Mutations in a nanobody modelled against BolA-like protein 3

A histidine in a loop just ahead of a β-strand marked the site studied on BolA-like protein 3 (from Amniota), with a helical face lying alongside. The binder was a 120-residue nanobody (VHH). All structures and outcomes were computed predictions, and none was checked by experiment.

Target sequence: MFASQTEGELKVTQVLKEKFPRATAIKVTDISGGCGAMYEIKIESEEFKEKRTVQQHQMVNQALKEEIKGMHGLRIFTSVPKH

Starting binder: QVQLQESGGGLVQAGGSLRLSCAASGSVFGINSAGWYRQAPGKQRELVAHSDVFGKTTYADSVKGRFTISRDNAKNTVYLQMNSLKPEDTAVYYCNAFLLLVDGWYRSYWGQGTQVTVSS

This is the structural model for those sequences.
């Protein structure tokens, strides 16, 4: 399996790592064929603990508020690590 | 099927006020973030005011203290209150919003624009 990423995927991943330093998994996928218009984000972090899904998504949206300006669409999947 | 519709533009004398509205319709769960942009003839579109996911606002320097962005989440509507209008504010005003759709996607939409003309 290739471990390759676009520049956009790397940038969004870096921002998420900075904003969610306790994240245990981050997967950013450009689903627009590399154009940077559409992203799917899967992120697992203890920072989401005791928050409802909408609140978890709001945290991701806020972390990416500058990057979102260049996006047409975004799909977000959040989870809390099992202990 | 999902649309943003601006309203409230028109002709006003310098020093006057207008309130713009931008309503989201269709299969929309809610507004994530939104902004107002403007474009005068022969110029690039510029950001005027923005409201982020938590409702924090930012403004272009040229409108600070005169314009206020707000929103009513129950009506999926964003507003721009424009006070102390100047001829330099003459432009087509566009609403842009990042909407949470009922299918779980966040997607960006633009309205068609509303004309604001400020006479001296």
């Amino acid at each position: 399996m290739f471990a390759s990423q676009t520049e956009g995927e790397l940038k969004v991943t870096q921002v998420l790592k900075e904003k969610f330093p306790r994240a245990t998994a981050i997967k950013v996928t450009d689903i627009s064929g590399g154009c940077g218009a559409m992203y799917e984000i899967k992120i697992e972090s203890e920072e989401f603990k005791e928050k409802r899904t909408v609140q978890q998504h709001q945290m991701v949206n806020q972390a990416l508020k500058e990057e979102i300006k260049g996006m047409h669409g975004l799909r977000i999947f959040t989870s809390v690590p099992k202990h | 099927q999902v649309q943003l519709q601006e309203s409230g533009g028109g002709l006003v004398q310098a020093g006057g006020s207008l309130r713009l509205s931008c309503a989201a319709s269709g299969s929309v769960f809610g507004i994530n973030s939104a902004g107002w942009y403007r474009q005068a003839p022969g110029k690039q579109r510029e950001l005027v005011a923005h409201s982020d996911v938590f409702g924090k606002t930012t403004y272009a320097d040229s409108v600070k203290g005169r314009f206020t962005i707000s929103r009513d989440n129950a009506k999926n509507t964003v507003y721009l209150q424009m006070n102390s209008l100047k001829p330099e504010d003459t432009a087509v005003y566009y609403c842009n919003a990042f909407l949470l759709l009922v299918d779980g996607w966040y997607r960006s939409y633009w309205g068609q624009g509303t004309q604001v003309t400020v006479s001296s």

Residues were numbered sequentially along each chain, not by an antibody scheme, and all mutations were in the binder. At the start, its CDR3 lay along the target's His72 loop and the following strand, with Tyr106 and Ser108 forming backbone hydrogen bonds to target Leu74 and His72, respectively. Binder Phe98 and Trp105 added nonpolar packing, while CDR1 and CDR2 met the helix around target Asn61 and Gln62. Each design was made from, and compared with, the best so far, termed the working design.

Design 1. Swapped into the starting binder, p.Phe98Ser and p.Tyr106Lys greatly impaired predicted binding. Phe98 had packed against target Ile68 and Leu74, and Tyr106 against Asn61, Leu74 and Ile76. No reliable pose remained. Small polar or charged side chains probably covered this largely nonpolar surface poorly.

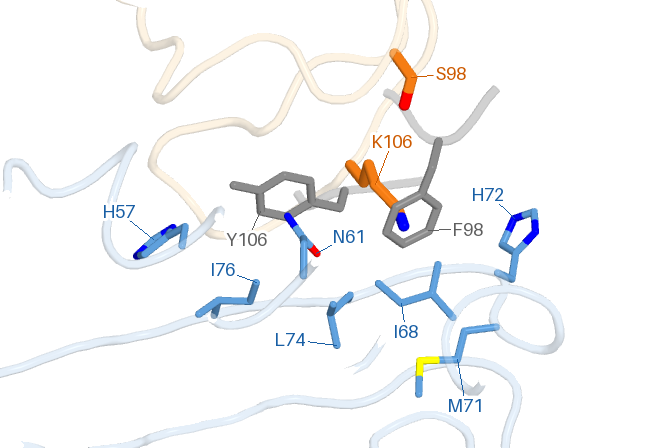
Mutations p.Tyr106Lys and p.Phe98Ser with target Asn61, Ile68, Leu74 and Ile76; in close-ups, old side chains are gray, new ones orange and target residues blue. These views use one predicted model apiece and draw its polar contacts as dashes; the text follows the consensus of the predictions, so the two can differ.

Design 2. Where p.Tyr106Gln and p.Ser108Leu were made, predicted affinity fell steeply. The binder could not be placed with confidence. Glutamine removed the ring that had covered target Leu74 and Ile76, and leucine added bulk beside His72. Either could have been responsible.

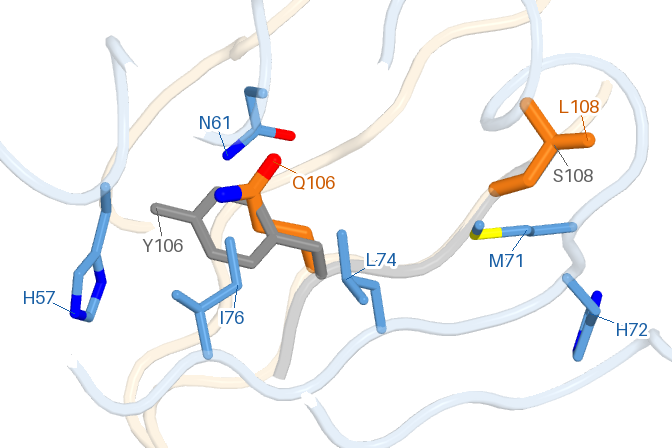
Mutations p.Tyr106Gln and p.Ser108Leu, laid onto the earlier pose, with target His72, Leu74 and Ile76.

Design 3. Together, p.Lys56Arg and p.Ser108Phe were expected to lower affinity severely. No dependable pose emerged. CDR2 Lys56 had made no lasting contact and its replacement kept the charge, so the large ring introduced where Ser108 had met target His72 was the likelier cause.

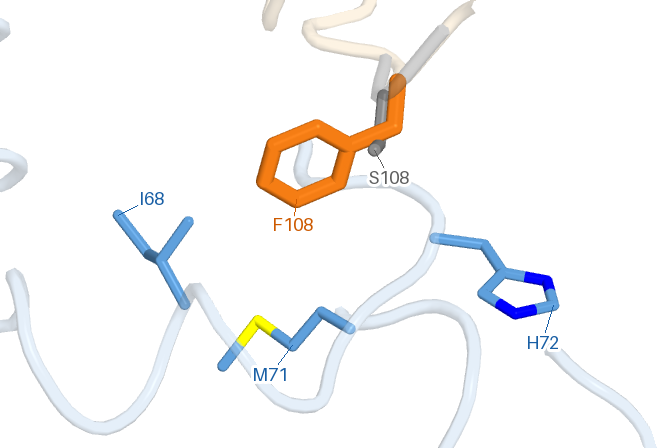
Mutation p.Ser108Phe with target Ile68, Met71 and His72.

Design 4. For p.Val53Glu with p.Ser108Gly, the predicted outcome was a large loss of affinity. The binder's position became uncertain. Glutamate put a charge where CDR2 Val53 had rested against target Gln58 and Gln62, and glycine may have loosened the backbone that paired with His72.

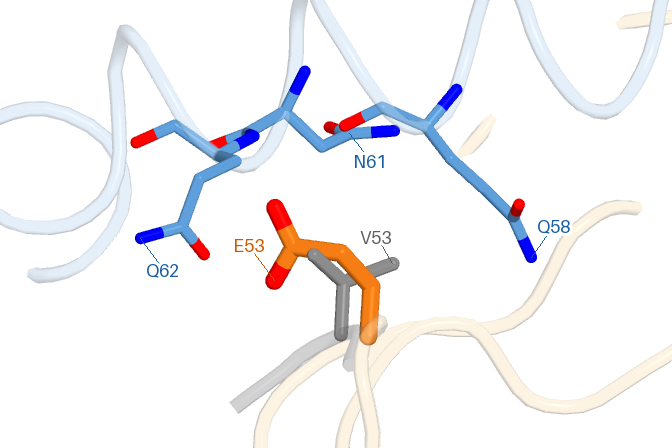
Mutation p.Val53Glu with target Gln58, Asn61 and Gln62.

Design 5. In the p.Val102Pro and p.Ser108Phe variant, the modelled hold on the target was much weaker. Position 102 made no sustained contact before or after. Phe108 kept the backbone bond to target His72 and reached Ile68, while binder Tyr106 gained a hydrogen bond to His57. However, binder Asn32 and Asp52 lost their hydrogen bonds to target Asn61 and Gln62, suggesting a poorer fit along the helix. The starting binder remained the working design.

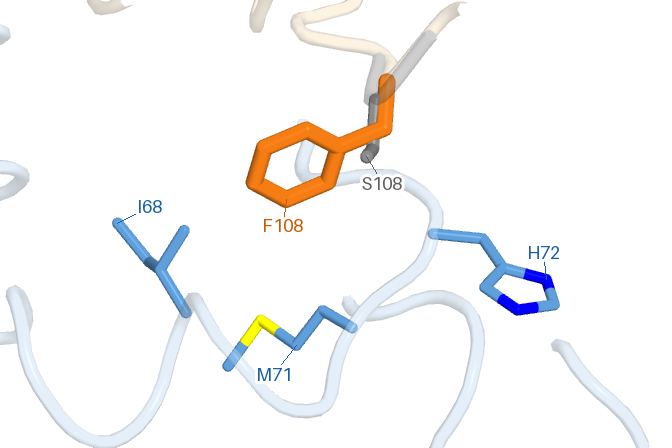
Mutation p.Ser108Phe with target Ile68, Met71 and His72.

Design 6. Introduced together, p.Val28Ile and p.Arg107Met boosted predicted binding. Arg107 had only grazed target Met38, His72 and Gly73, whereas methionine settled against Met38 and His72, plausibly because a flexible, uncharged side chain suited them. Binder Tyr106 also gained a hydrogen bond to target His57. CDR1 position 28 stayed clear of the target, and its share of the gain was unknown. Both mutations entered the working design.

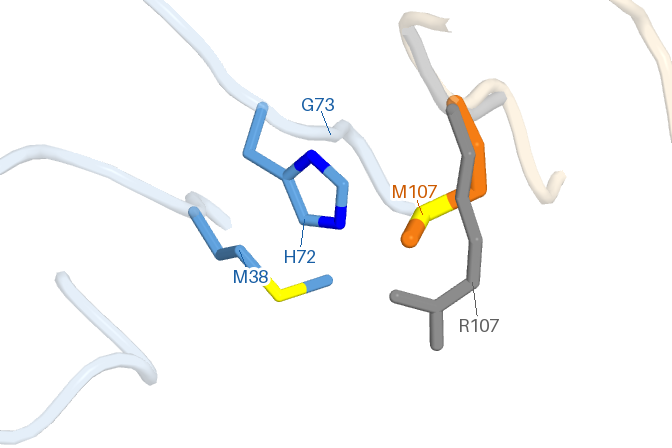
Mutation p.Arg107Met with target Met38, His72 and Gly73.

Design 7. With p.Tyr106Val and p.Met107Arg in place, computed affinity dropped. The binder adopted a different pose, in which Val106 formed a backbone bond with target Ile26, and Arg107 packed against Ala25 and made a salt bridge with Glu44. Arginine had been compatible with the original pose, so the move probably reflected loss of the tyrosine's contacts with target His57, Asn61, Leu74 and Ile76.

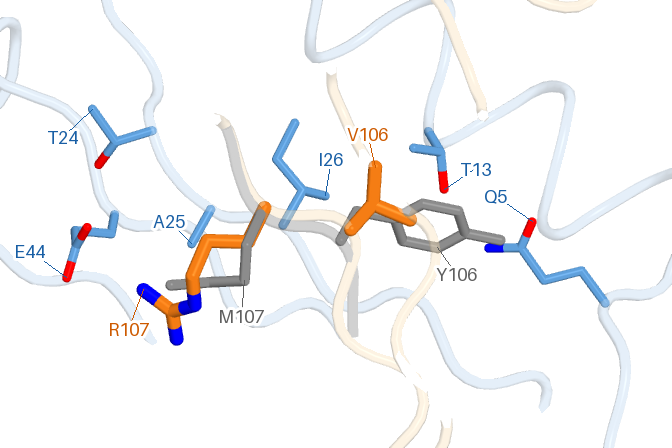
Mutations p.Tyr106Val and p.Met107Arg, with the old binder laid onto the new pose near target Ala25, Ile26 and Glu44.

Design 8. The pair p.His50Gln and p.Gly104Glu was expected to leave affinity essentially intact. CDR2 His50 had packed against target Lys69, and glutamine hydrogen-bonded to it instead. Gly104 had only brushed target Arg75, with which glutamate formed a salt bridge. Such polar pairings compete with water, which may explain the lack of net benefit. Neither mutation was kept.

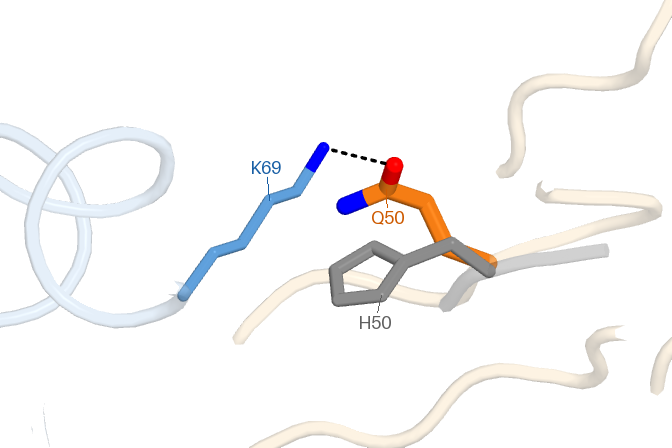
Mutation p.His50Gln with target Lys69.

Design 9. The prediction for p.Leu100Phe with p.Tyr106Phe was a large loss of affinity. Position 100, previously clear of the target, now skimmed its Val54. Phe106 retained the backbone bond to target Leu74 but lost the packing against it and, lacking a hydroxyl, the hydrogen bond to His57. Binder His50 also left target Lys69, and binder Asp52 lost a salt bridge with Lys65. Neither mutation could be singled out, and both were dropped.

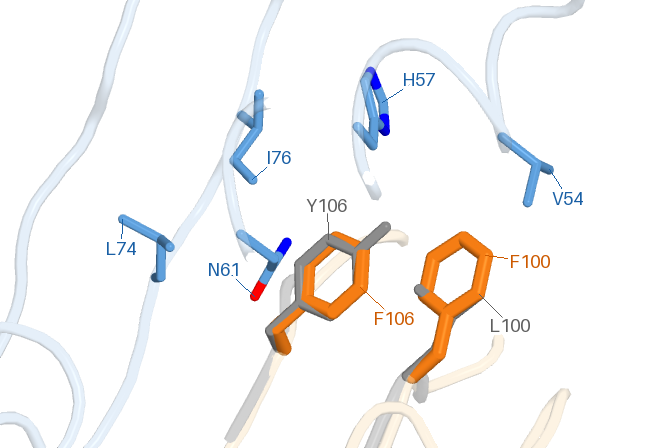
Mutations p.Tyr106Phe and p.Leu100Phe with target Val54, His57 and Leu74.

Design 10. In the variant carrying p.Phe54Leu and p.Phe98Met, the predicted hold was weaker. Binder Leu54 kept contact with target Gln62 but not Gln58, and Met98 with Ile68 but not Leu74. Binder Tyr106 also stopped packing against target Asn61. Each ring had spanned two target residues, a reach its replacement apparently lacked. The working design was unchanged.

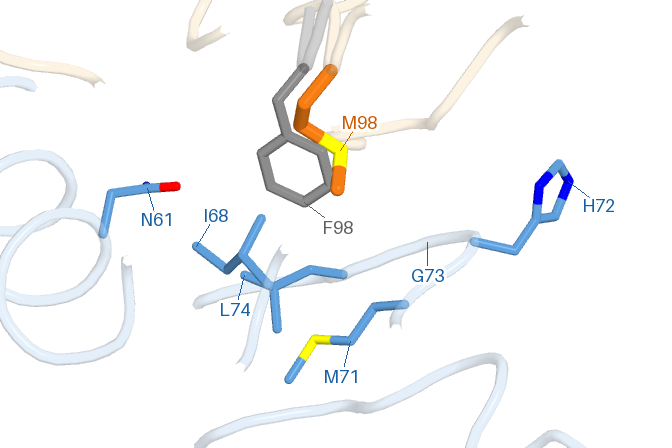
Mutation p.Phe98Met with target Ile68 and Leu74.

Design 11. Swapped into the working design, p.Phe54Leu and p.Met107Arg did not appreciably alter predicted binding. Leu54 again touched only target Gln62, Arg107 returned to glancing contacts around Met38 and His72, and binder Tyr106 lost its hydrogen bond to His57. Tolerance of Leu54 here pointed to p.Phe98Met as the likelier liability in design 10. The result also cautioned against crediting Met107 alone for design 6. Neither mutation was retained.

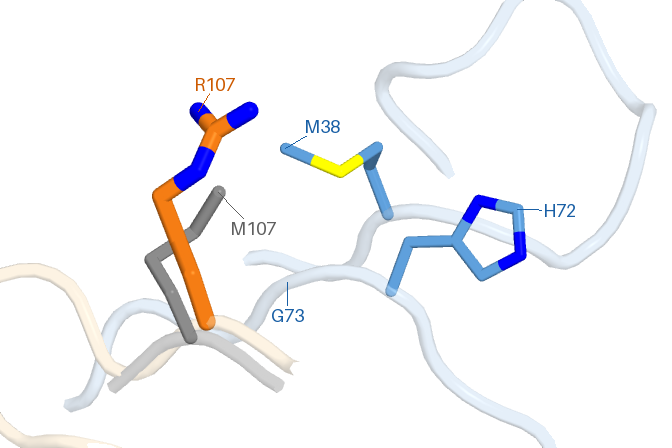
Mutation p.Met107Arg with target Met38, His72 and Gly73.

Design 12. Where p.Tyr106Leu and p.Ser108Asn were combined, predicted affinity fell sharply. No trustworthy pose was found. Leucine was nonpolar but lacked the flat ring that had reached from target His57 to Ile76, and asparagine may have fitted poorly beside His72. The two effects could not be separated.

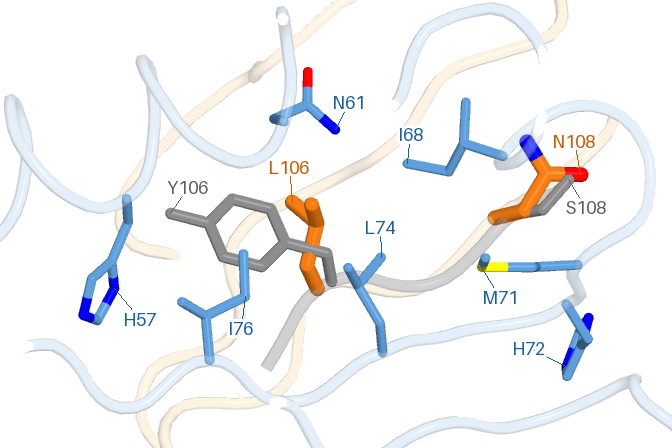
Mutations p.Tyr106Leu and p.Ser108Asn with target His57, His72, Leu74 and Ile76.

Design 13. In CDR3, p.Val102Pro and p.Asp103Asn were expected to raise affinity. The contacts did not explain this: position 102 stayed off the target, position 103 still only brushed target Arg75, and binder Tyr106 lost its packing against Asn61. Proline may have steadied the loop, although it was not tested alone. Its presence here suggested that Phe108 had been the main burden in design 5. Both mutations were carried forward.

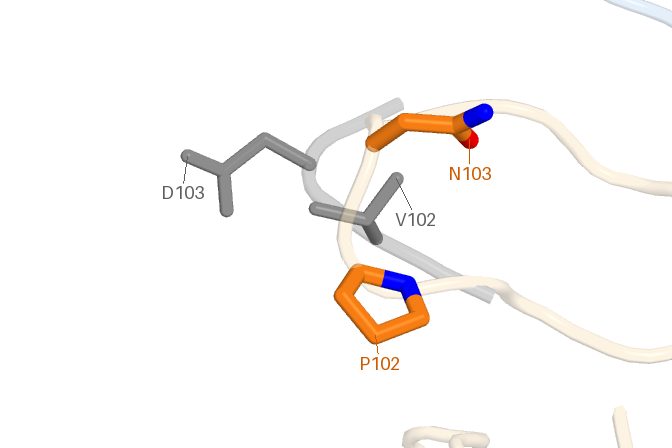
Mutations p.Asp103Asn and p.Val102Pro, with the old binder laid onto the new pose and no target residue close enough to be drawn.

Design 14. For p.Gly104Gln with p.Met107Gln, the computed outcome was a large loss of affinity. Gly104 had lightly touched target Leu74 and Arg75, whereas glutamine packed against His57 and made a backbone bond with Ile76. Gln107 gave up close packing against target Met38 and His72, and binder Trp105 left Gly73. Although binder Phe98, Asn103 and Tyr106 gained contacts, the loop seemed to have settled less favorably. Size at 104 was an incomplete explanation, since glutamate had been tolerated in design 8.

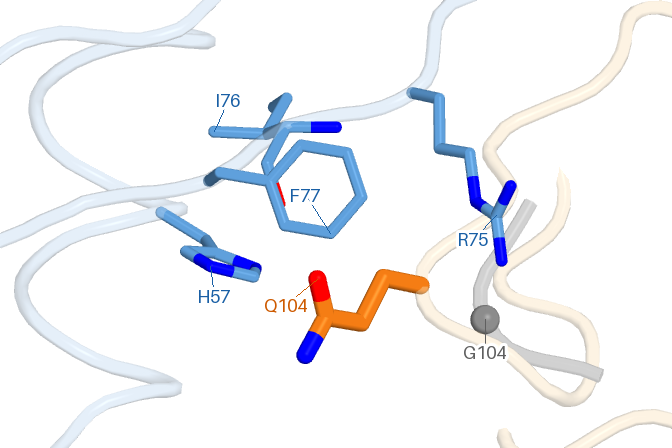
Mutation p.Gly104Gln with target His57, Arg75 and Ile76.

Design 15. In the p.Asp52Gly and p.Phe54His variant, the modelled hold was far weaker. No pose could be assigned reliably. Glycine removed the side chain that had hydrogen-bonded to target Gln62 and paired with Lys65, and histidine put a more polar ring beside Gln58 and Gln62. Together they probably deprived CDR2 of much of its support on the helix.

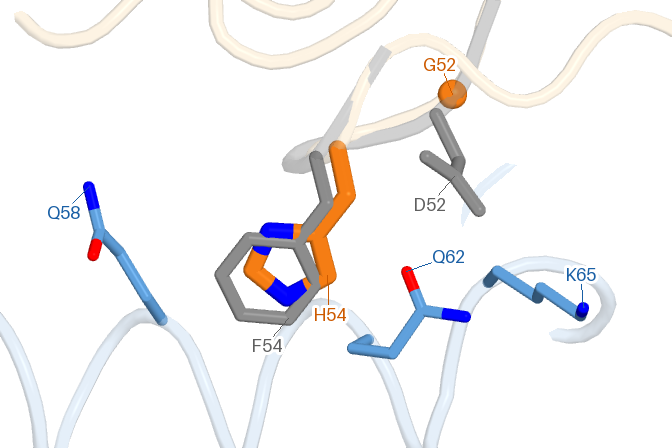
Mutations p.Phe54His and p.Asp52Gly with target Gln58, Gln62 and Lys65.

Design 16. Introducing p.Gly104Tyr and p.Tyr106Phe greatly impaired predicted binding. Tyr104 packed against target His57 and Phe77 and formed a backbone bond with Ile76. Phe106 kept its backbone bond to target Leu74 but exchanged packing there for His57 and Asn61. Binder Asn103 gained a backbone bond to target Arg75, while binder Val53 left Asn61 and Trp105 left Gly73. As in design 14, new contacts at 104 accompanied a seemingly unfavorable rearrangement.

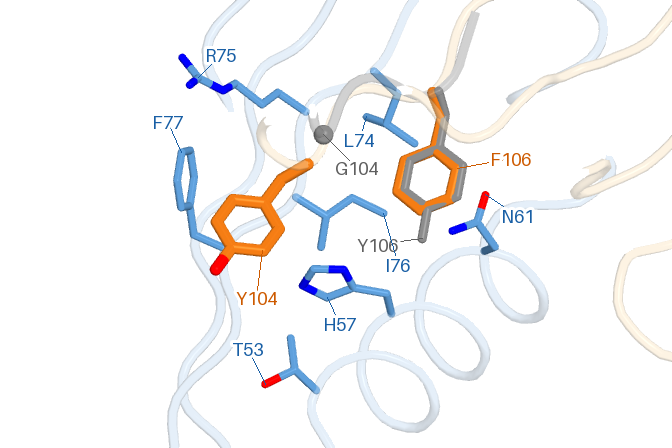
Mutations p.Tyr106Phe and p.Gly104Tyr with target His57, Leu74, Ile76 and Phe77.

Design 17. With p.Val53Tyr and p.Gly104Val, predicted affinity declined steeply. Binder Val53 had fitted against target Gln58, Asn61 and Gln62, whereas tyrosine lay against Val54 and Gln58. Val104 and Tyr106 now both packed against target His57. Binder Asn32 switched from target Asn61 to a hydrogen bond with Gln58, His50 left Lys69, and Asp52 lost its bond to Gln62. The added bulk may have shifted the binder along the helix.

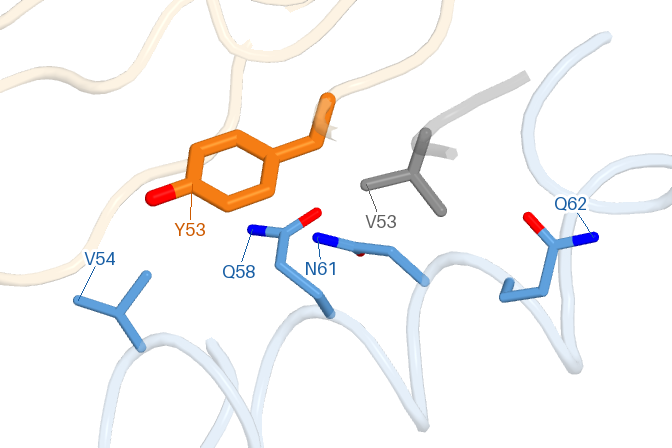
Mutation p.Val53Tyr with target Val54, Gln58, Asn61 and Gln62.

Design 18. Combining p.Asn103Asp and p.Ser108Asp was expected to lower affinity severely. The binder again lacked a reliable pose. Aspartate at 103, near target Arg75, had been accommodated in earlier working designs, so the charge placed against the His72 loop at 108 was the more probable cause. The working design remained design 13.

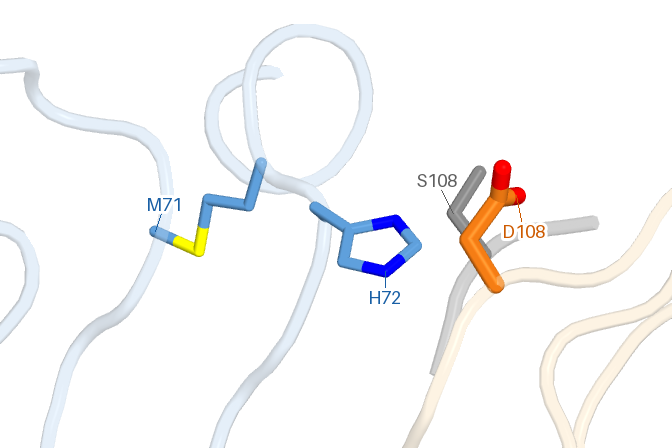
Mutation p.Ser108Asp with target Met71 and His72.

Design 19. For p.Asp52Tyr with p.Ser108Thr, the predicted outcome was a gain of affinity. Tyr52 gave up the aspartate's bonds to target Gln62 and Lys65, but packed along Lys65, Glu66 and Lys69 and hydrogen-bonded to the last two. A ring can lie against the aliphatic stems of such residues while its hydroxyl meets their polar groups. Thr108 preserved both contacts with target His72 and added a hydrogen bond to the Met71 backbone, and binder Tyr106 regained packing against His57. Either mutation could have contributed, and both were kept.

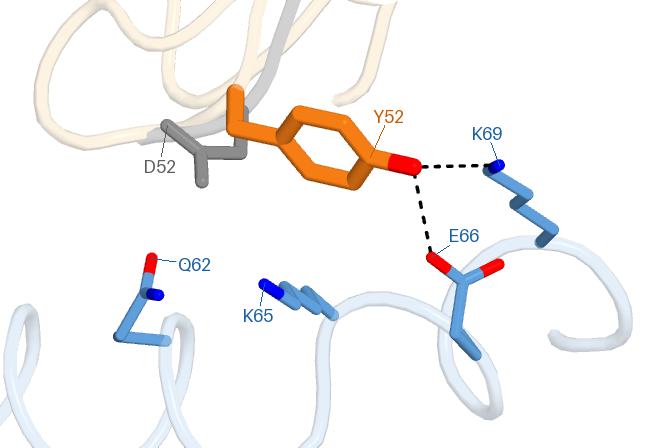
Mutation p.Asp52Tyr with target Gln62, Lys65, Glu66 and Lys69.

Design 19 was the best overall, with a confidently modelled interface and far stronger predicted binding than the start. It carried p.Val28Ile, p.Asp52Tyr, p.Val102Pro, p.Asp103Asn, p.Arg107Met and p.Ser108Thr.

Final binder: QVQLQESGGGLVQAGGSLRLSCAASGSIFGINSAGWYRQAPGKQRELVAHSYVFGKTTYADSVKGRFTISRDNAKNTVYLQMNSLKPEDTAVYYCNAFLLLPNGWYMTYWGQGTQVTVSS

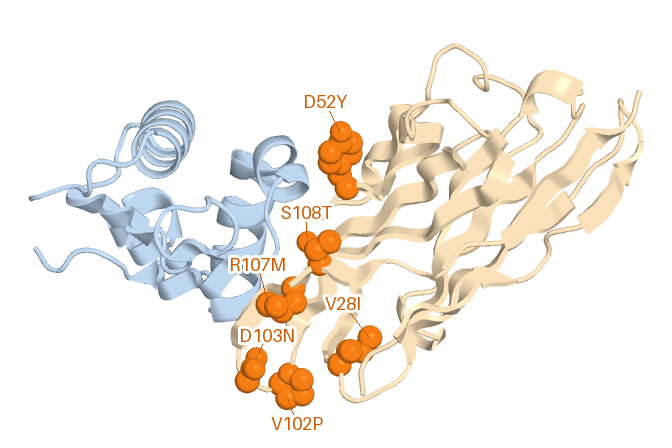
The whole final complex, with the target pale blue, the binder pale orange and side chains differing from the start as orange spheres.

With the caveat that mutations always came in pairs, the predictions favored a CDR3 that paired its backbone with target His72 and Leu74 and covered the nearby surface with aromatic side chains. These were binder Phe98 against Ile68 and Leu74, Tyr106 against His57, Asn61 and Ile76, and Trp105, which was never varied, across Ile31, Met38 and the strand. Position 108 was best served by a small hydroxyl-bearing residue, serine or threonine. Methionine suited 107 without appearing essential, and Pro102 with Asn103 was favored despite little direct contact. On the target helix, the preferred CDR2 offered tyrosine at 52 for Lys65, Glu66 and Lys69, a compact valine at 53, and phenylalanine or leucine at 54.

The predictions argued against replacing binder Tyr106, even with phenylalanine, or removing the ring at 98. Also disfavored were glycine or bulky, amide or acidic residues at 108, glutamate or tyrosine at 53, and glycine at 52 with histidine at 54. Glycine was the safest choice at 104, where glutamate was tolerated but every side chain that reached target His57 accompanied a large predicted loss.